# Substitutions in a minibinder against a gamma-glutamylcyclotransferase family protein

A glutamine on a loop of the target lay where the binder's last helix gave way to its tail, and it touched both. The target was a gamma-glutamylcyclotransferase family protein from Burkholderiaceae, and the binder was a helical minibinder of 64 residues. All structures and binding outcomes here were computed, and none was measured.

Target sequence: MKYVFVYGTLRAGETNDINLAADRHAIARPRHLGRTTVAGRLFDFGSYPGMVAEPAHARSTVVGDVYEIDDALLPVLDEIEQVYPGVDGLFVSRKVDIEVQGERVACLYYPVAPAAIAGRPEIASGDWVAYRRAR

Starting binder: NRLSEEEGRRLSRRAEEAIASGDKDAVRAALRELVEHDRKHPDPKVEAQIQRTFAALRELDPPN

Folding the sequences together gives this model.
Amino acid sequence: MKYVFVYGTLRAGETNDINLAADRHAIARPRHLGRTTVAGRLFDFGSYPGMVAEPAHARSTVVGDVYEIDDALLPVLDEIEQVYPGVDGLFVSRKVDIEVQGERVACLYYPVAPAAIAGRPEIASGDWVAYRRAR
Amino acid sequence: NRLSEEEGRRLSRRAEEAIASGDKDAVRAALRELVEHDRKHPDPKVEAQIQRTFAALRELDPPN
């Protein structure tokens, strides 16, 4: 079992909804552990967001959901995020410790390389779903 | 080397055909072939095609 933090199109009801991705691949549905925030800044890439990490004490936060997933879903998520070993892509796979329901868990997530945010509008709220719905 | 360069050009043409078709599954398949070829036979022209193909895929099949 692995933990993942999803903040953009992988969120429930969004374009790449992680639950529907699991269904399409006949993989067990992720277990939703909770909605939370992580230190970071969120940016608008048009039809999808990208975040960069910030130190844990930073004021800027990104809203997302933590899921417990079957390990079989990891290659599916990497494919959706277009993460290929040895190839410079837009998103990278990283880990962040997140407190969920009083427990600290190491979560995978997909930030962008910091250089990729140049010229992109910042989403001040840190909440992709709220931002998308207000457009 | 000449054969690998010819294969790289063939895969690049297939990637451009996939992009032009607008078929995201075709683009993803072409990208996978380019990446596998470049892993075995690094070539700056194929690397450039990979990046172009990535950009097209992000438009057809938005990530994150």

On the binder's second helix, R28 and R32 formed salt bridges with target E79, while L31 and V35 lay against target Y84 and V87, respectively. On the third helix, Q51 hydrogen-bonded to the backbone of target D88, F54 and L57 met the target glutamine, Q82, and R58 rested on target L90. The tail, P62 to N64, lay among target Y7, T9, Y48, E81 and F91.

Each variant was compared with the best design up to that point, called the parent sequence. All substitutions were in the binder.

## 1. R28Y and N64M

Scoring R28Y with N64M suggested much poorer binding. Binder R28 had paired with target E79, and N64 had hydrogen-bonded to target Y7 and the P49 backbone. Tyrosine lacks the charge and methionine the amide, so either could have been responsible. The variant could not be placed reliably on the target.

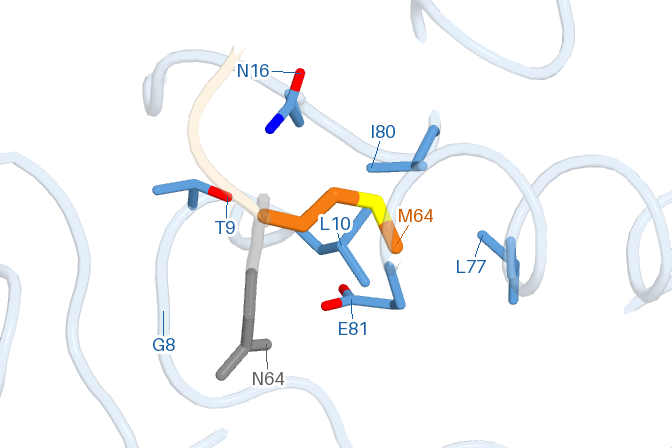
N64M laid onto the parent's pose near target T9, N16 and E81, with the old side chain gray, the new one orange and target residues blue. In every panel, a dashed line is a polar contact in that particular model; the discussion ignores those that don't recur across predictions.

## 2. R28T and N64Y

With R28T and N64Y, the binder was expected to grip more loosely than the parent sequence. Its position was uncertain, but threonine could not replace the salt bridge to target E79, and tyrosine may have been too large for the asparagine's niche.

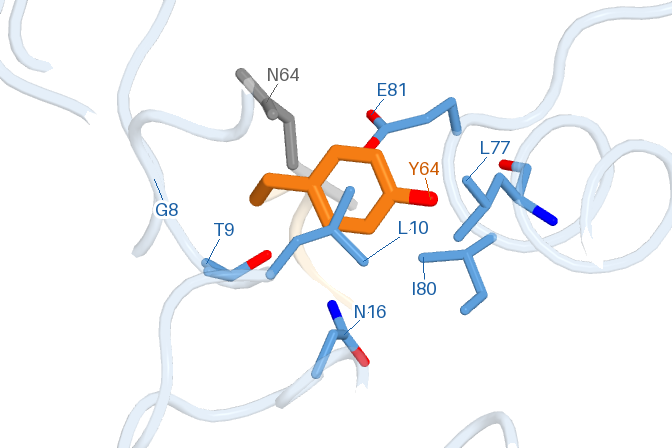
N64Y laid onto the parent's pose near target T9, N16 and E81.

## 3. P62L and P63Y

The P62L, P63Y variant was predicted to bind less tightly. Both prolines had leaned on target Y48, and P63 also on target E81 and F91. No dependable pose emerged. Proline restricts the backbone, so replacing both may have loosened the tail while adding bulk.

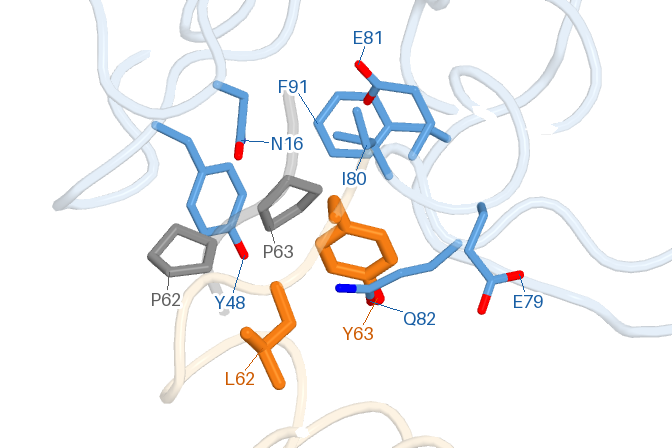
P63Y and P62L laid onto the parent's pose near target N16, Y48 and F91.

## 4. R28M, Q51N, L57S and R58D

The computed verdict on R28M, Q51N, L57S and R58D was detrimental. The old residues had touched target E79, D88, Q82 and L90, respectively, and the new contacts were unresolved. Removing two arginines and adding an aspartate plausibly suited this acidic surface poorly.

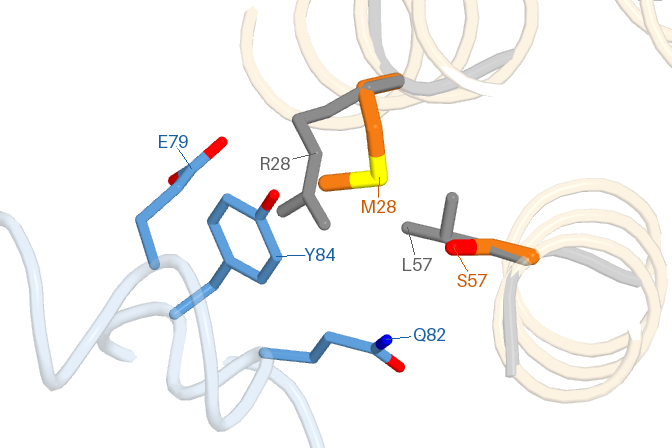
R28M and L57S laid onto the parent's pose near target E79, Q82 and Y84.

## 5. G8A and R58Q

Against the parent sequence, G8A with R58Q was modelled as weaker. Binder G8, in the first helix, had no stable target contact, whereas R58 had rested on target L90. That made R58Q the likelier cause, though there was no trustworthy pose and G8A could have affected the fold.

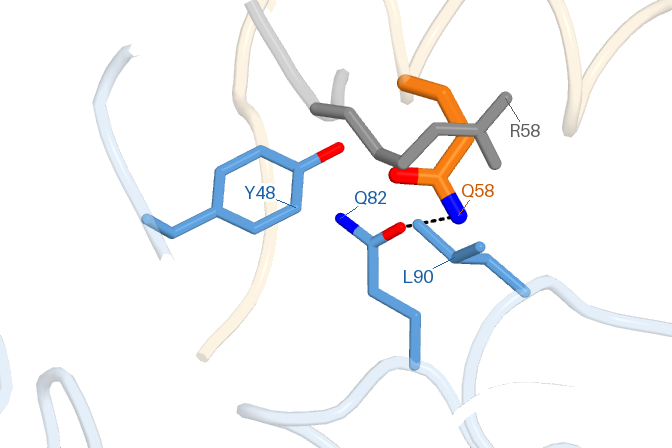
R58Q beside target Y48, Q82 and L90.

## 6. L31G and P63I

Predicted binding moved sharply upward after L31G and P63I. Binder I63 kept the backbone hydrogen bond to target T9 and the packing against Y48 and F91, but touched target I80 in place of E81, a better match for a nonpolar side chain. G31 gave up the contact with target Y84.

Elsewhere, binder R58 and the F54 backbone gained hydrogen bonds to target Q82, while R28 lost its salt bridge and hydrogen bond to target E79, and F54 left target V87. The gains may have outweighed these losses, but neither substitution was tested alone. This variant became the parent sequence.

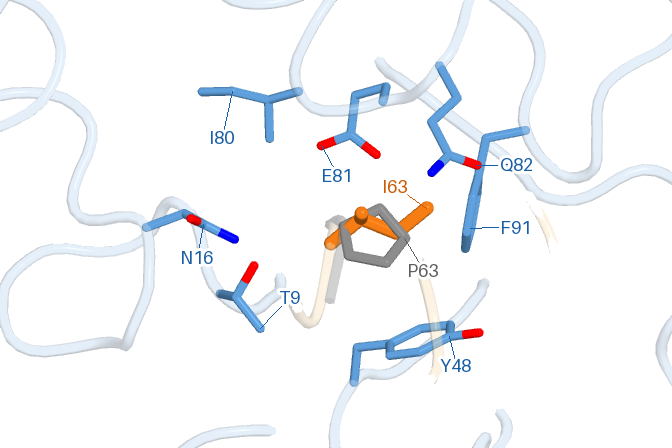
P63I among target T9, Y48, I80 and F91.

## 7. V35L, F54Y, P62I and I63V

Scoring V35L, F54Y, P62I and I63V pointed to far poorer binding. Binder V35 and F54 had shared target Y84, while P62 and I63 had shared target Y48. Enlarging the first pair or reshaping the second could have spoiled the fit, but the modelled complex was too uncertain to tell.

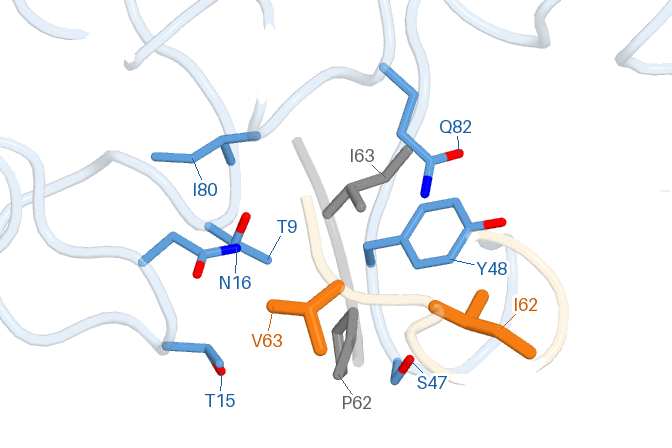
I63V and P62I near target S47, Y48 and I80.

## 8. K45E, F54L, R58Q and I63P

Once K45E, F54L, R58Q and I63P were made, the predicted grip was much looser. Binder L54 kept target Y84 but lost Q82. Q58 still hydrogen-bonded to target Q82 but no longer lay against it or Y48, and P63 lost target I80. Position 45 had no lasting contact either way. Binder R28 regained its bonds to target E79 and L57 met Q82, apparently too little to compensate.

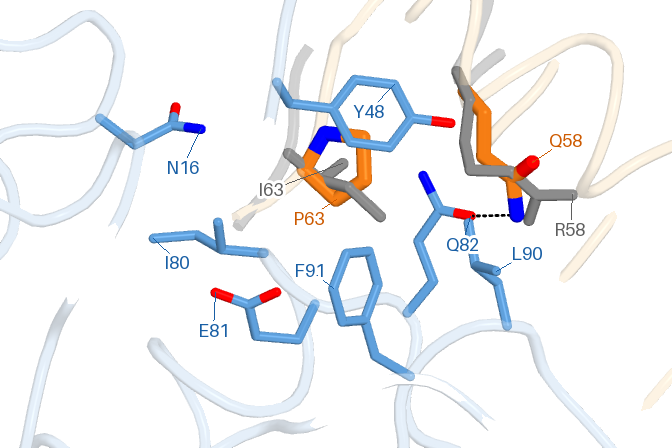
I63P and R58Q near target Y48, I80, Q82 and L90.

## 9. Q51A, R58I, P62A and I63V

The variant carrying Q51A, R58I, P62A and I63V was predicted to bind far less tightly. It had no reliable pose. Alanine and isoleucine could not supply the side-chain hydrogen bonds that Q51 and R58 had made to target D88 and Q82, and the smaller tail residues probably covered less of target Y48.

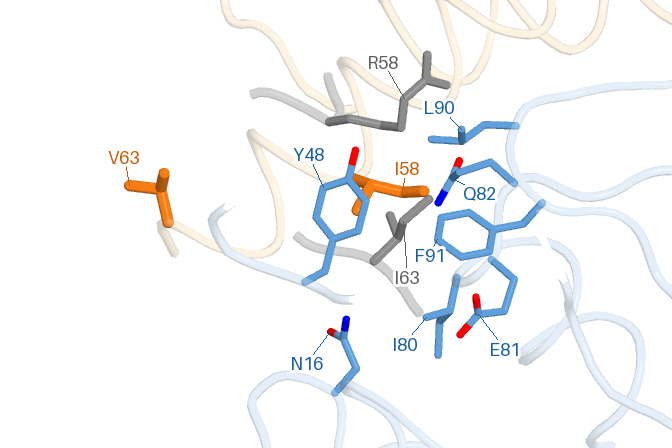
R58I and I63V near target Y48, Q82, L90 and F91.

## 10. G31L, E36A, F54M and I63P

The computed verdict on G31L, E36A, F54M and I63P was strongly beneficial. Binder L31 recovered target Y84, and R28 regained its hydrogen bond to the target E79 backbone. M54 kept both the backbone hydrogen bond and the packing with target Q82, while trading Y84 for V87. P63 lost target I80, and position 36 still had no stable contact.

This variant became the parent sequence. With positions 31 and 63 restored, it differed from the start only by E36A and F54M. Flexible methionine may have fitted between target Q82 and V87 better than a rigid ring.

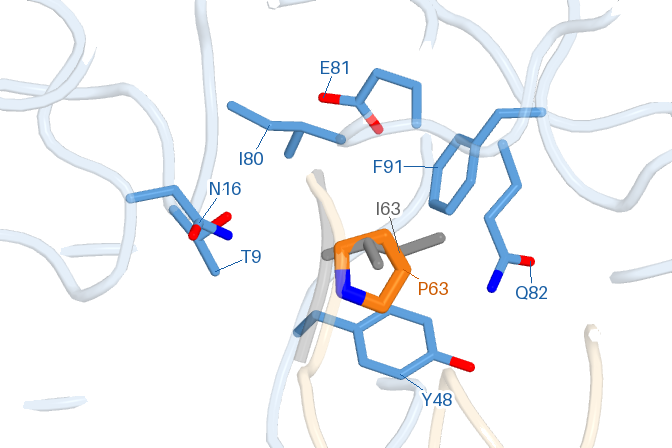
I63P among target T9, Y48, I80 and F91.

## 11. L31V and R58G

Compared with the parent sequence, L31V with R58G was modelled as much weaker. Binder V31 still reached target Y84, but G58 only grazed target Q82, losing the arginine's hydrogen bond there and its contact with target L90. This seemed the likelier cause, and new packing by binder M54 and L57 did not offset it.

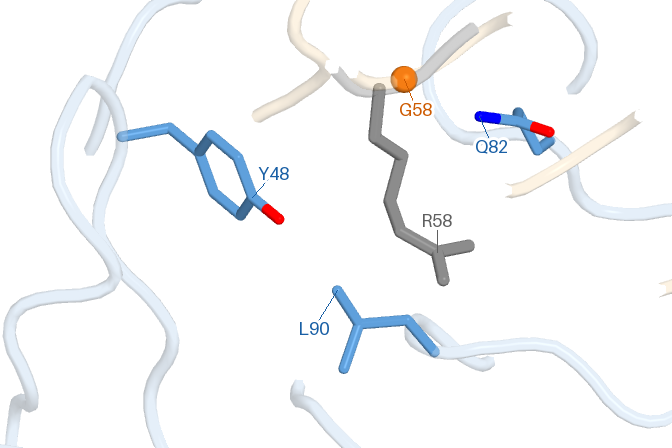
R58G beside target Y48, Q82 and L90.

## 12. A36E and D38Q

Predicted binding moved neither clearly up nor down after A36E and D38Q. Neither second-helix position held a target contact before or after, and the parent sequence was retained. Since glutamate returned at little apparent cost, F54M probably mattered more than E36A in variant 10.

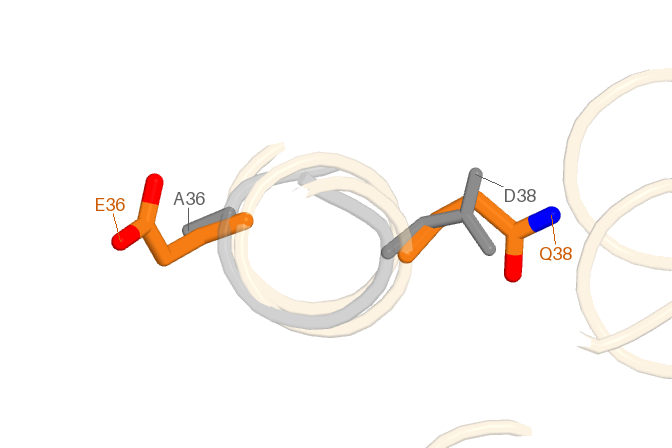
A36E and D38Q, with no target residue close enough to be drawn.

## 13. L31M, Q51G, M54E and R58H

Scoring L31M, Q51G, M54E and R58H suggested much poorer binding. The old residues had together held the target loop from Q82 to L90, and no convincing arrangement replaced theirs. Glutamate may have been unwelcome beside the target's nonpolar V87 and acidic D88, while glycine removed the side chain that had bonded to the D88 backbone.

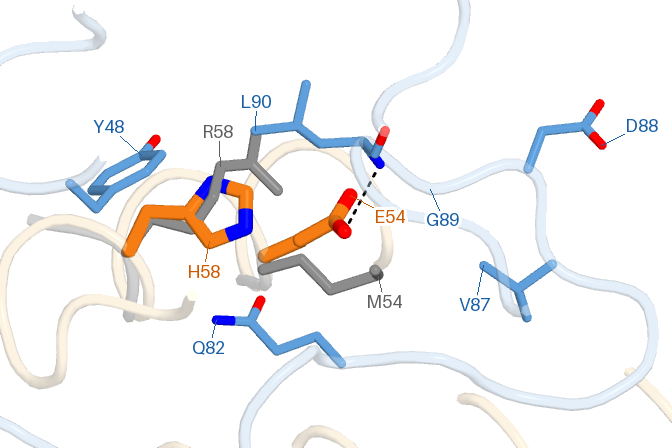
R58H and M54E near target Q82, V87, D88 and L90.

## 14. R28S, I50M, L57K and R58M

With R28S, I50M, L57K and R58M, the binder was expected to grip far more loosely. Binder S28 merely brushed target E79, and K57 made only glancing contacts. M58 kept target L90 but lost Q82. Although M50 settled against target V87, the extra nonpolar contact seemed a poor exchange for the arginines' hydrogen bonds.

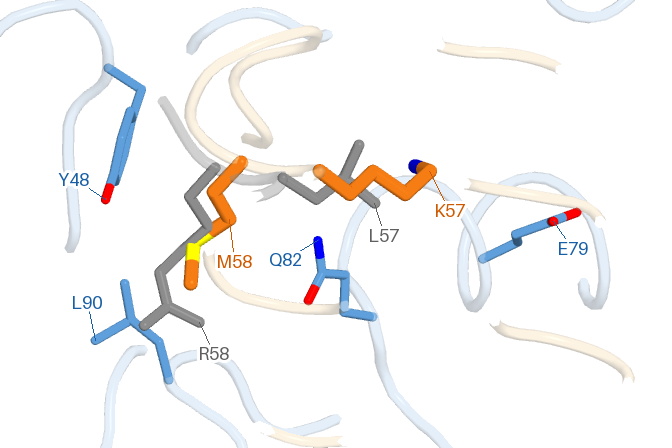
R58M and L57K near target E79, Q82 and L90.

## 15. R14K and M54K

The R14K, M54K variant was predicted to bind much less tightly. Position 14 stayed out of the interface. Binder K54 added hydrogen bonds to the backbones of target Q82 and D88 but lost V87, and binder E47 came close to the like-charged target D88. That repulsion, the lost packing and the cost of taking lysine out of water may have outweighed the new bonds.

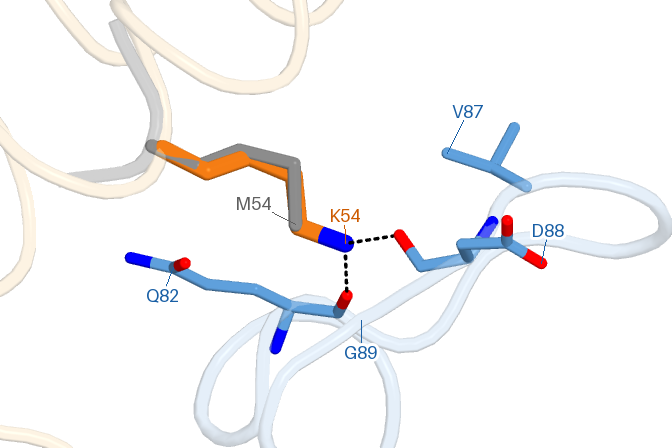
M54K beside target Q82, V87 and D88.

## 16. R32K, L57S, R58Y and P62Y

The computed verdict on R32K, L57S, R58Y and P62Y was strongly detrimental. Binder R32 had paired with target E79, R58 had bonded to target Q82, which L57 only skimmed, and P62 had rested on target S47 and Y48. Lysine preserved the charge, making the bulky tyrosines plausible causes, but the new contacts could not be established.

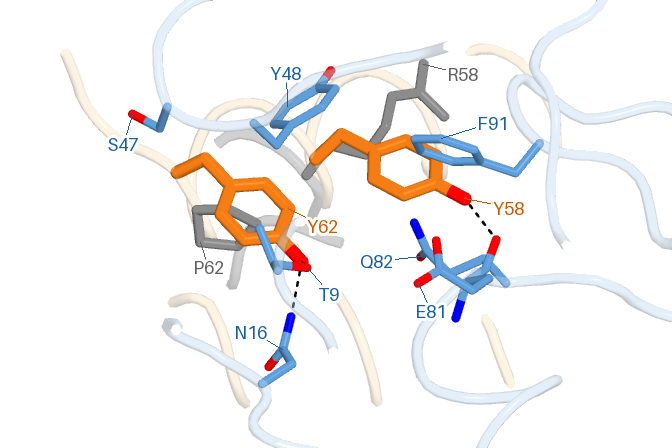
R58Y and P62Y near target S47, Y48 and Q82.

## 17. R58E and N64L

Relative to the parent sequence, R58E with N64L was modelled as far weaker. No reliable pose was found. Glutamate could not donate arginine's hydrogen bond to target Q82, and leucine, though close to asparagine in size, could not replace its side-chain bonds to target Y7 and P49. Either loss may have mattered.

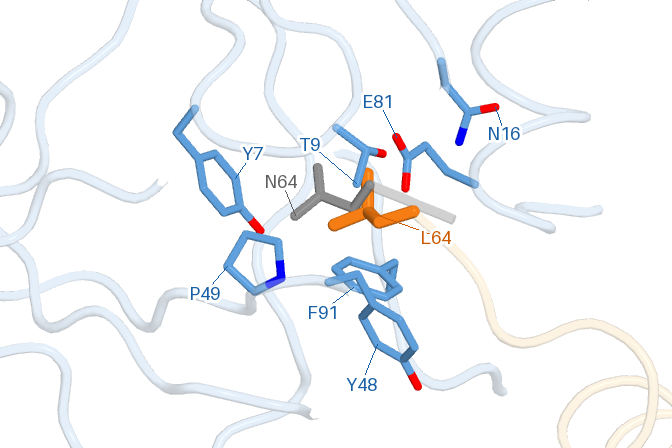
N64L near target Y7, T9, P49 and E81.

## 18. L57A and N64L

Predicted binding moved steeply downward after L57A and N64L. The binder's placement was again uncertain, this time with R58 intact. Because L57 had scarcely touched target Q82, losing the asparagine's bonds to target Y7 and P49 was the more likely explanation.

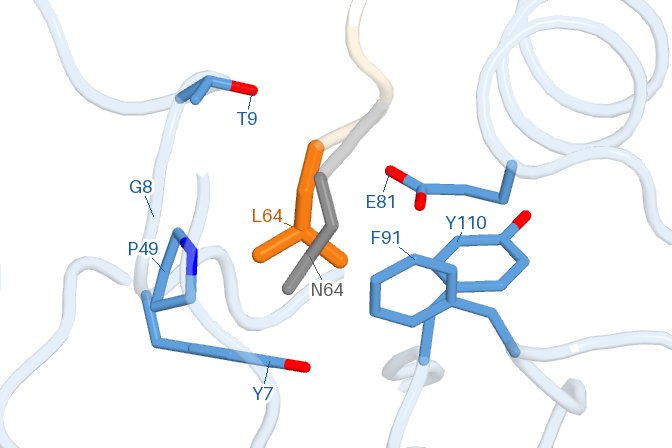
N64L near target Y7, P49, F91 and Y110.

## 19. R28H and Q51R

Scoring R28H with Q51R suggested poorer binding. Binder H28 hardly reached target E79, R51 lost the hydrogen bond to the target D88 backbone, and packing against target Q82 passed from binder R58 to L57. Both replacements were polar, so side-chain reach and geometry probably counted for more than polarity alone.

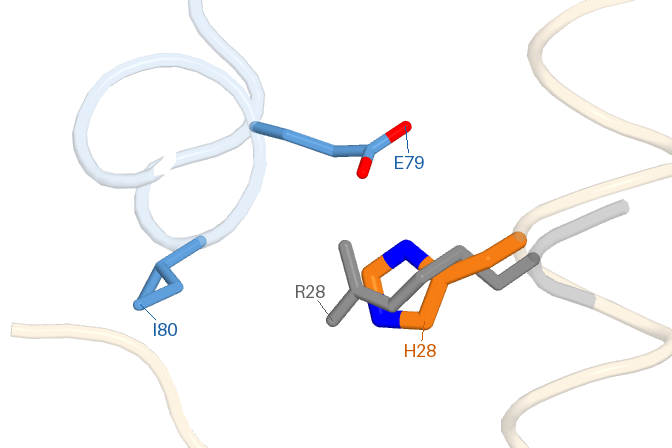
R28H beside target E79 and I80.

## What the target wanted from a binder

The best design was variant 10, which carried E36A and F54M and was predicted to bind far better than the start, with a confidently modelled interface.

Final binder: NRLSEEEGRRLSRRAEEAIASGDKDAVRAALRELVAHDRKHPDPKVEAQIQRTMAALRELDPPN

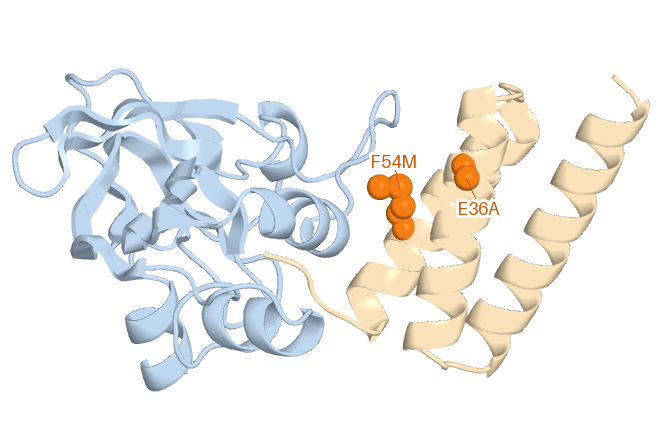
The whole final complex, with the target pale blue, the binder pale orange and the side chains changed by E36A and F54M as orange spheres.

The predictions favored a binder that held target Q82 from two positions on the third helix. At 54 they favored methionine, flexible and nonpolar, with its backbone bonded to Q82 and its side chain against target V87. At 58 they favored arginine, which both bonded to Q82 and lay along target L90. Nearby, glutamine at 51 reached the target D88 backbone. On the second helix, arginines at 28 and 32 met target E79, and nonpolar residues at 31 and 35 covered target Y84, although one improved variant had glycine at 31.

In the tail, the predictions favored proline at 62, proline or isoleucine at 63 against target Y48 and F91, and asparagine at 64, whose small amide bonded to target Y7 and P49.

They argued against a charge at 54, replacing R58 or P62, and nonpolar or aromatic residues at 64, while positions 36 and 38 appeared tolerant. Every variant combined substitutions, so these preferences for single positions remained inferences.